# Antibody substitutions against hydroxyisourate hydrolase

The starting design is an antibody Fv whose heavy chain (HC) and light chain (LC) loops sit mainly against strands of hydroxyisourate hydrolase.

Target: MNAGISIHVVDVATGKVAEGLTVSVERLKDGNRELTCAGQIAANGLFAELADHSEMFEPGQYEVCLDVADFYRAQGIQLPQVPFLDVLVYRFGLDDPQQHYHLPFKLTAWGLSCFRGGA

Starting design: VH: QVQLVQSGAEVKKPGASVKVSCKASGYTFTKSIINWVRQATGQGLEWMGWMIIGTGSAGYAQKFQGRVTMTRNTSISTAYMELSSLRSEDTAVYYCARAPAERPTGTRLVMDVWGQGTTVTVSS VL: QSVLTQPPSVSAAPGQKVTISCSGSSSDVNLDYAYWYQQLPGTAPKLLIYSVNKRASGIPDRFSGSKSGTSATLGITGLQTGDEADYYCGTQEPKNRFNAVFGGGTKLTVL

Structure prediction before any mutation:
């Protein structure tokens, strides 16, 4: 397993990968947020931008942002005026940059499951 | 003190490519996002894409996907935008513009420093 | 059609107040991150206002921004002849918040 972060997203409502879901990764340091990368989930369910940038992650706190409401609206799903999940934020720590941190997200418009894999 | 200085005007024939450079000074180049925006004569501003300078990650406007490539050379604090398969409607002034990479997420589209512009003329 | 609509021109006398509107084409246009640029003739755009109502560094307080429902507004008081310029609003693209979108621009004439 290569060092760094990988993200895979499945839409549980359909059982298919969440192709087109907007994803971003930010590093939190000294009260600031630094955008590391952003893009969309590819046809294989992975955030492909991370494949070419695995060496750029240092020990620290990170957030993955998933634009969940926009994803389900693009599929024609009717959401409440204030959606339950809008931009979902998953904060985690990366302590040893030589390890691989896999984040497998399973989503609905109403919930998520994620736990660290890849160790 | 903070500035972006762009390369000079270009005249190109249809079908050619153009590469515009944008040299940054007065700040930490790798802590920025460089946007590219163009403006045809008598027209409004048209956003083309951005690059996170520190990581090299880029995002392109759908209209330009497949024709535009944004790159950078951090050792000389320079960003580049290359537009291929030029047509007459690509005649415009091309700007680079800085956004901070370390600001709150919603303000990353805010371009606080602009280059002087590079005129690209596409004619036969 | 344009995501953001601005009047093509406005005018007012020196010393007066003017407002420039920027209307979203649909309810999914997010104006909470609206920003404004000034473009003086022959020059690059210059940031005036960001996040609806925050002034960029060095911008005098006679420039202000606001938002109401479906539109954002730039206000300019104490008009000066040097304010004659094109003014552009912008925000994030509705379907991808990392993309930018601009209004068509408003030409301000100071008479």
């Amino acid at each position: 397993m290569n060092a760094g972060i990988s993200i895979h997203v499945v839409d549980v409502a359909t059982g298919k990968v969440a192709e087109g879901l907007t994803v971003s990764v930010e590093r939190l340091k000294d009260g600031n947020r630094e955008l590391t990368c952003a893009g969309q989930i590819a046809a294989n369910g992975l955030f492909a931008e991370l494949a070419d940038h695995s060496e750029m992650f240092e020990p620290g706190q990170y957030e993955v942002c998933l634009d969940v409401a926009d994803f389900y609206r693009a599929q024609g799903i009717q959401l409440p005026q204030v959606p339950f999940l809008d931009v979902l934020v998953y904060r985690f720590g990366l302590d040893d940059p030589q390890q691989h941190y896999h984040l497998p997200f399973k989503l609905t418009a109403w919930g998520l499951s994620c736990f660290r894999g890849g160790a | 003190q903070v500035q972006l200085v762009q390369s000079g005007a270009e005249v190109k024939k249809p079908g050619a490519s153009v590469k515009v450079s944008c040299k940054a000074s007065g700040y930490t180049f790798t802590k920025s996002i460089i946007n590219w925006v163009r403006q045809a004569t008598g027209q409004g501003l048209e956003w083309m894409g951005w690059m996170i300078i520190g990581t090299g990650s880029a995002g392109y406007a759908q209209k330009f996907q497949g024709r535009v490539t944004m790159t950078r050379n951090t050792s000389i604090s320079t960003a580049y935008m290359e537009l291929s398969s030029l047509r007459s409607e690509d005649t415009a002034v091309y700007y680079c513009a800085r956004a901070p990479a370390e600001r709150p997420t919603g303000t990353r589209l805010v371009m606080d420093v602009w280059g002087q512009g590079t005129t690209v003329t596409v004619s036969s | 059609q344009s995501v953001l609509t601005q009047p093509p021109s406005v005018s007012a006398a020196p010393g007066q107040k003017v407002t420039i509107s920027c209307s979203g084409s649909s309810s999914d246009v997010n104006l909470d991150y609206a920003y404004w640029y000034q473009q003086l003739p022959g020059t690059a755009p210059k940031l005036l206002i960001y996040s609806v109502n925050k002034r960029a560094s060095g911008i005098p307080d006679r420039f202000s921004g606001s938002k109401s429902g479906t539109s954002a507004t730039l206000g300019i008081t104490g008009l000066q002849t040097g304010d004659e310029a094109d003014y552009y609003c912008g925000t994030q693209e509705p379907k991808n918040r990392f993309n930018a979108v601009f209004g068509g621009g408003t030409k301000l004439t100071v008479l």

Numbering is sequential along each chain, and residues without HC or LC belong to the target. CDR-H2 covers Leu35 to Ala38, CDR-H3 runs beside Arg33 to Leu35, and CDR-L3 reaches Thr22, Ser24 and Asp67. All structures and outcomes here are computed, not measured.

## LC R97I

Is this mutant predicted to hold the target as well as the start?

Result: No, less well. LC Arg97 forms a salt bridge with Asp67, which isoleucine cannot do. That loss may be responsible, though the mutant cannot be placed reliably.

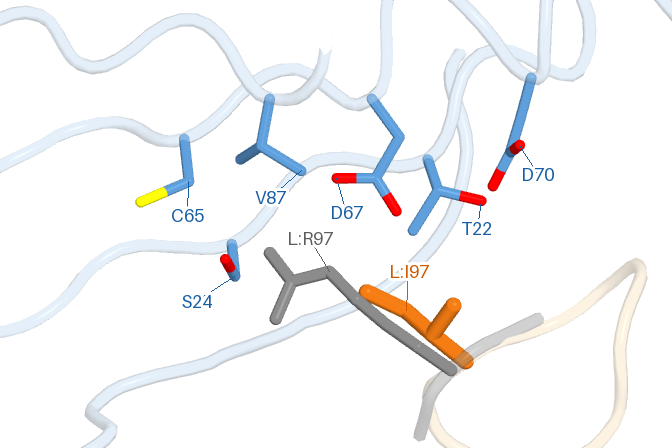
LC R97I overlaid on the earlier pose near Asp67, with the old side chain gray, the new orange and target residues blue. Only one of the repeated predictions is pictured each time, with dashes for its possible hydrogen bonds; some don't hold up in repeat predictions, and the text doesn't count them.

## HC S57H and LC F98E

Is this pair predicted to make a better binder?

Result: No, a poorer one. HC Ser57 hydrogen-bonds to Glu49, while LC Phe98 rests against Thr22, Ser24, Leu35 and Ala38. Glutamate probably suits that uncharged patch badly, but the pose is uncertain and either substitution could be responsible.

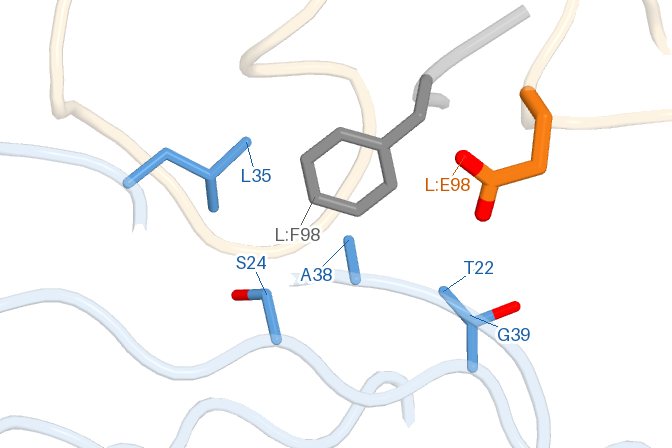
LC F98E beside Thr22, Ser24, Leu35 and Ala38.

## HC S57F and LC F98R

Would these substitutions make the modelled grip firmer?

Result: No, less firm. No dependable pose emerges. Phenylalanine removes the hydroxyl facing Glu49, and arginine brings charge to the patch around Leu35, so both may contribute.

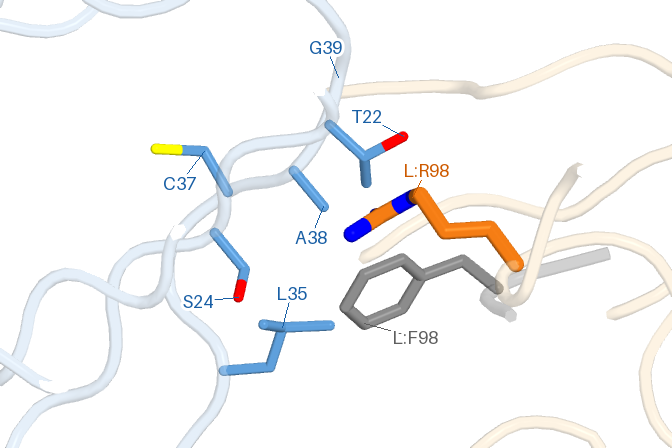
LC F98R overlaid on the earlier pose near Leu35 and Ala38.

## HC E102K

Is this mutant a weaker or stronger partner?

Result: Stronger, by prediction, and it becomes the current lead. HC Glu102 lies against Glu34, whereas lysine meets Asn32, plausibly relieving repulsion between two acids. HC Arg103 also gains a salt bridge with Glu26.

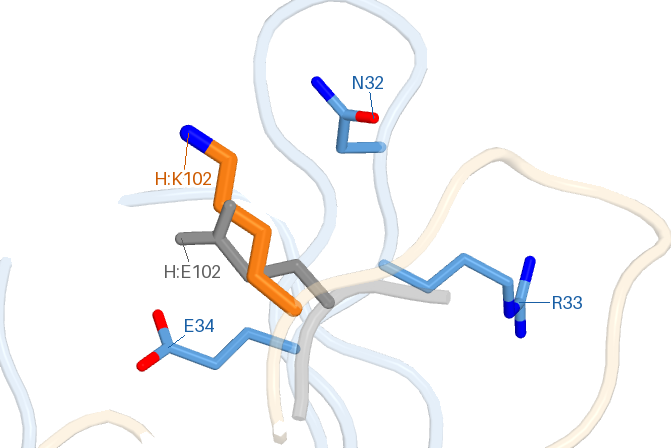
HC E102K beside Asn32, Arg33 and Glu34.

## HC A58T and LC P94R

What does this pair do to the complex's computed strength?

Result: It strengthens it greatly, and both substitutions are kept. LC Pro94 only grazes Asp70, but arginine forms a salt bridge there despite nearby Arg73. HC Thr58 brushes Ala38 and Glu49, where alanine has no lasting contact. The LC Lys95 backbone gains hydrogen bonds to Thr22 and Gln40, and LC Asn96 settles against Gln40. Neither substitution can be credited alone.

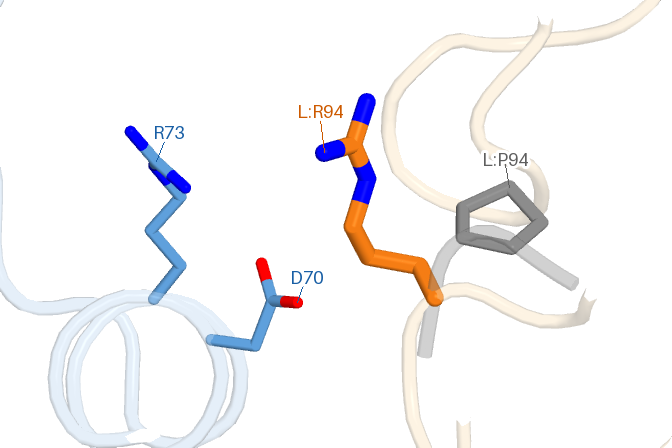
LC P94R beside Asp70 and Arg73.

## LC N96L

Is predicted binding gained or reduced?

Result: Sharply reduced. LC Asn96 rests on Gln40, while leucine only skims it and Thr22. The salt bridge to Asp70 and the backbone hydrogen bond to Thr22 disappear, suggesting that the polar asparagine helps position the loop.

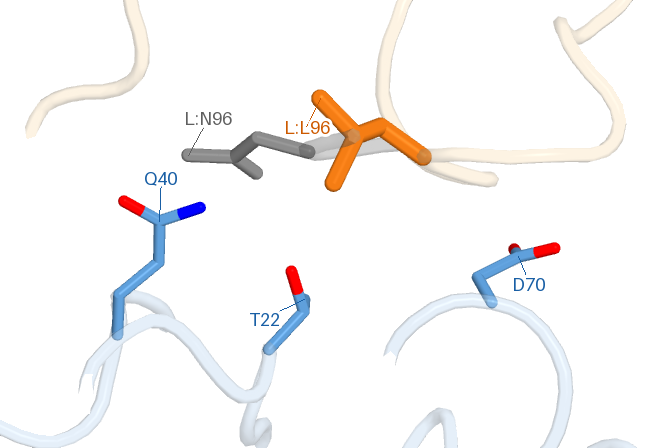
LC N96L beside Thr22, Gln40 and Asp70.

## HC R103S and HC R108Y

Is this mutant expected to hold on as well as the current lead?

Result: Yes, and even better, so both substitutions carry forward. HC Ser103 gives up arginine's salt bridge with Glu26 but removes a positive charge near Arg33, keeping the backbone hydrogen bond there. HC Arg108 has no steady contact by this stage, whereas tyrosine lies against Glu26 and Leu35 and hydrogen-bonds to Glu26 and the Arg33 backbone. Together these changes seem to outweigh the losses, which include LC Arg94's salt bridge.

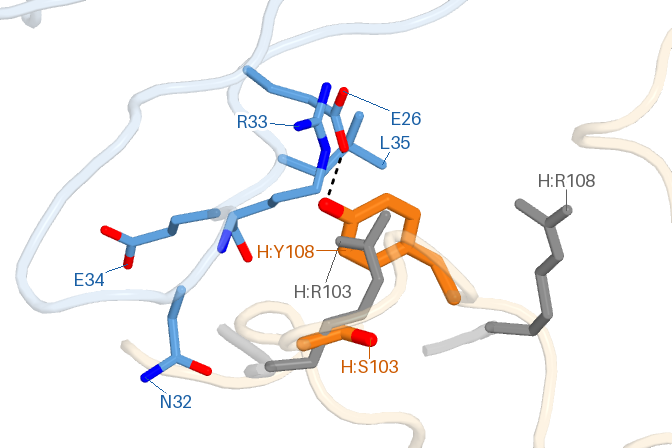
HC R103S and HC R108Y beside Glu26, Arg33 and Leu35.

## LC R94Y and LC R97E

Is this a better binder than the current lead?

Result: No, it is predicted to be far poorer. The two arginines meet Asp70 and Asp67. Removing both and adding an acid probably spoils the charge match, although no reliable pose shows how.

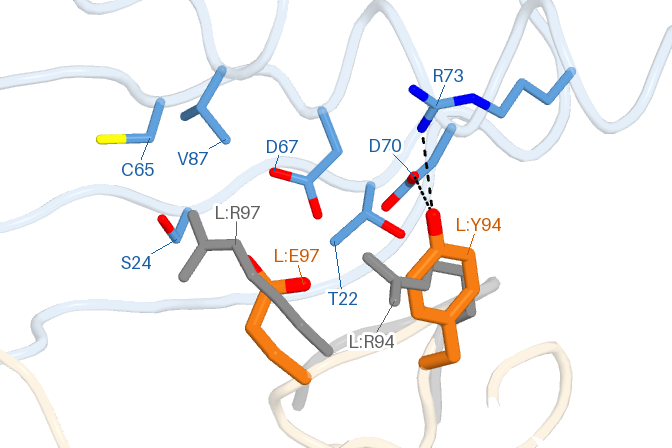
LC R94Y and LC R97E near Asp67, Asp70 and Arg73.

## HC T58S and HC Y108R

Would this pair hold the target more firmly?

Result: No, less firmly in the model. HC Ser58 loses threonine's light touch on Ala38. HC Arg108 keeps the Arg33 and Leu35 contacts but trades tyrosine's packing and hydrogen bond at Glu26 for a salt bridge. A ring may fit better here, though the two effects are not separated.

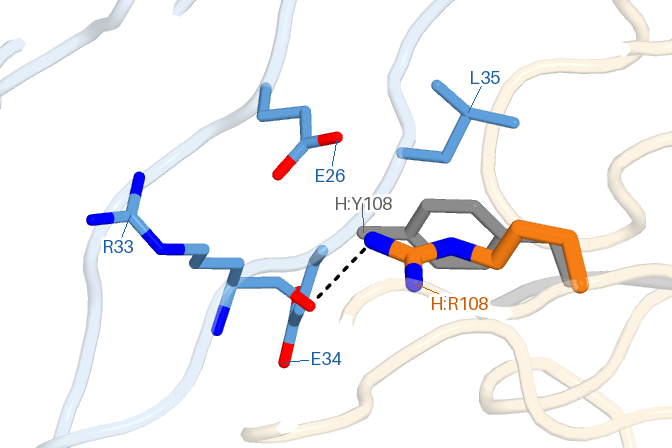
HC Y108R beside Glu26, Arg33 and Leu35.

## HC S103A

Is this mutant a weaker or stronger predicted partner?

Result: Apparently neither, so serine stays. Alanine keeps the backbone hydrogen bond with Arg33, suggesting that the hydroxyl adds little.

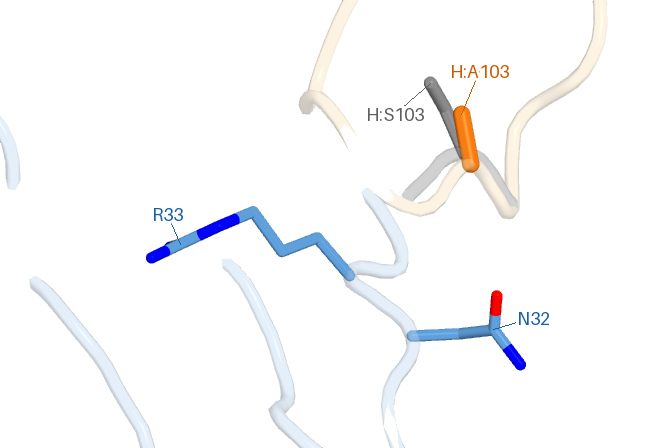
HC S103A beside Asn32 and Arg33.

## HC P104G

What does this substitution do to the complex's modelled strength?

Result: Nothing notable, and proline stays. It only brushes Gly31, Asn32 and Arg33, so little seems lost when glycine makes no lasting contact.

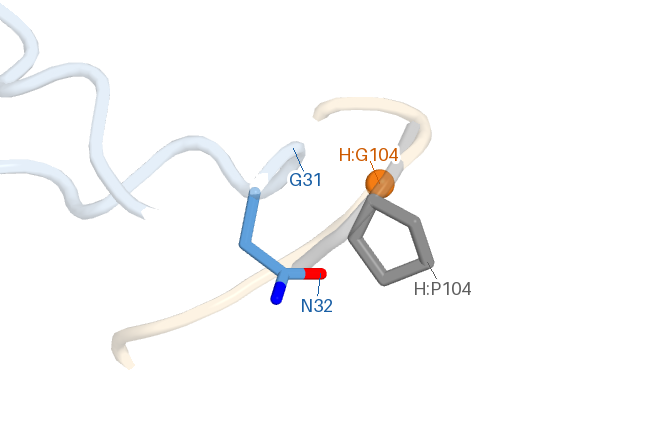
HC P104G beside Gly31 and Asn32.

## HC Y108W

Is computed binding gained or reduced?

Result: Neither, and tyrosine is retained. Tryptophan loses both hydrogen bonds but lies against Glu26, Arg33, Glu34 and Leu35. Its broader ring may compensate.

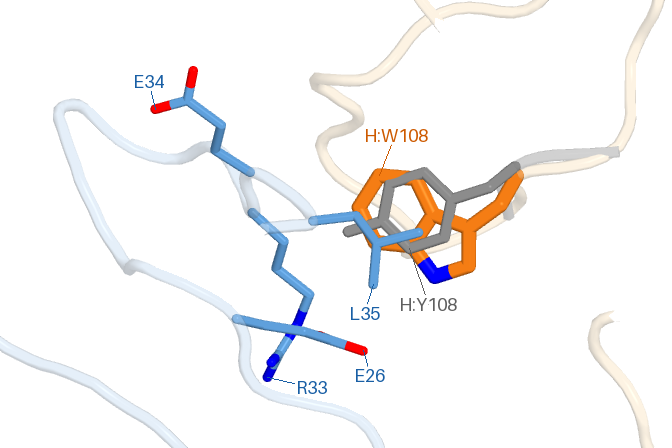
HC Y108W beside Glu26, Arg33, Glu34 and Leu35.

## LC R97Q

Does this mutant hold on as well as the current lead?

Result: No, its predicted hold is far weaker. Glutamine hydrogen-bonds to Asp67 but lacks arginine's packing and salt bridge. A neutral polar contact appears insufficient.

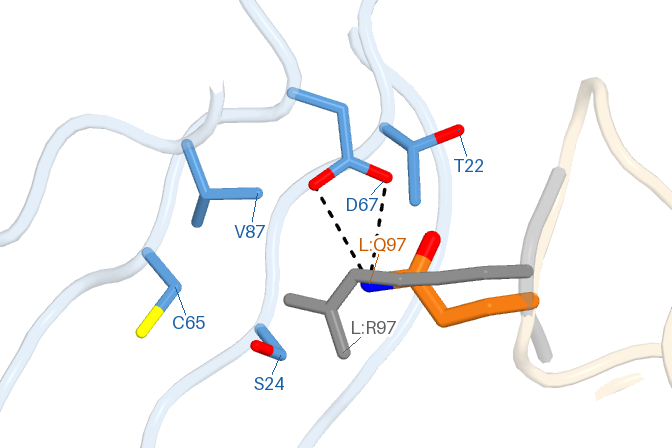
LC R97Q near Cys65, Asp67 and Val87.

## HC S57R and LC R94E

Is this pair expected to make a better binder?

Result: No, a much poorer one. HC Arg57 touches Cys37 and the target's Phe57 but loses serine's hydrogen bond to Glu49, while HC Thr55 loses its bond to His53. LC Glu94 replaces arginine's contact with a like charge beside Asp70. Either change could hurt.

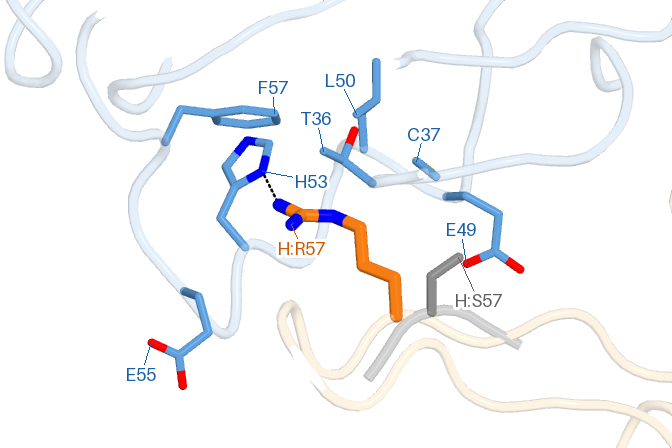
HC S57R near the target's Cys37, Glu49, His53 and Phe57.

## HC A101L and HC S103M

Would these substitutions tighten the predicted grip?

Result: No, it is about as firm, and neither is kept. Backbone hydrogen bonds to Leu35 and Arg33 drop away, and methionine only grazes Arg33. New packing against Glu34 by HC Leu101 and HC Lys31 may offset this.

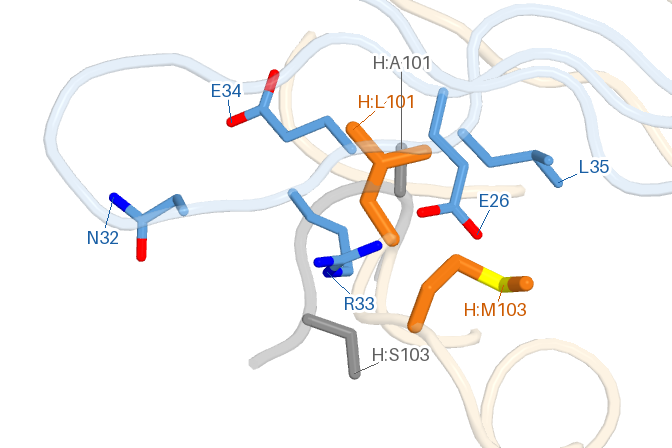
HC A101L and HC S103M beside Arg33, Glu34 and Leu35.

## What the target wants

The best design carries HC A58T, E102K, R103S and R108Y with LC P94R. It is predicted to bind far better than the start, through a confidently modelled interface.

Final design: VH: QVQLVQSGAEVKKPGASVKVSCKASGYTFTKSIINWVRQATGQGLEWMGWMIIGTGSTGYAQKFQGRVTMTRNTSISTAYMELSSLRSEDTAVYYCARAPAKSPTGTYLVMDVWGQGTTVTVSS VL: QSVLTQPPSVSAAPGQKVTISCSGSSSDVNLDYAYWYQQLPGTAPKLLIYSVNKRASGIPDRFSGSKSGTSATLGITGLQTGDEADYYCGTQERKNRFNAVFGGGTKLTVL

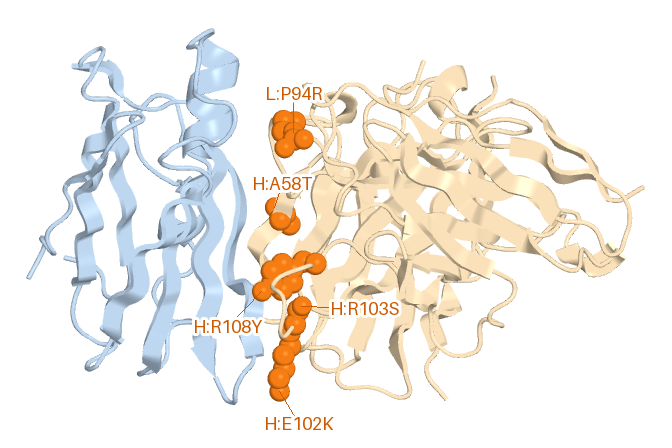
The final complex, with the target pale blue, the binder pale orange and substituted side chains as orange spheres.

The predictions favor positive side chains near the target's acids: LC Arg97 at Asp67, HC Lys102 near Glu34 and probably LC Arg94 at Asp70. They also favor polar LC Asn96 against Gln40. Evidence from paired substitutions supports an aromatic ring at HC 108, where tyrosine and tryptophan fare alike, LC Phe98 on the uncharged patch, and small HC Ser57 bonding to Glu49. HC positions 101, 103 and 104 tolerate the neutral replacements tried.

The predictions argue against removing the charge at LC 97 or placing leucine at LC 96. Less directly, they disfavor acids facing Asp67 or Asp70, charge at LC 98 and bulk at HC 57.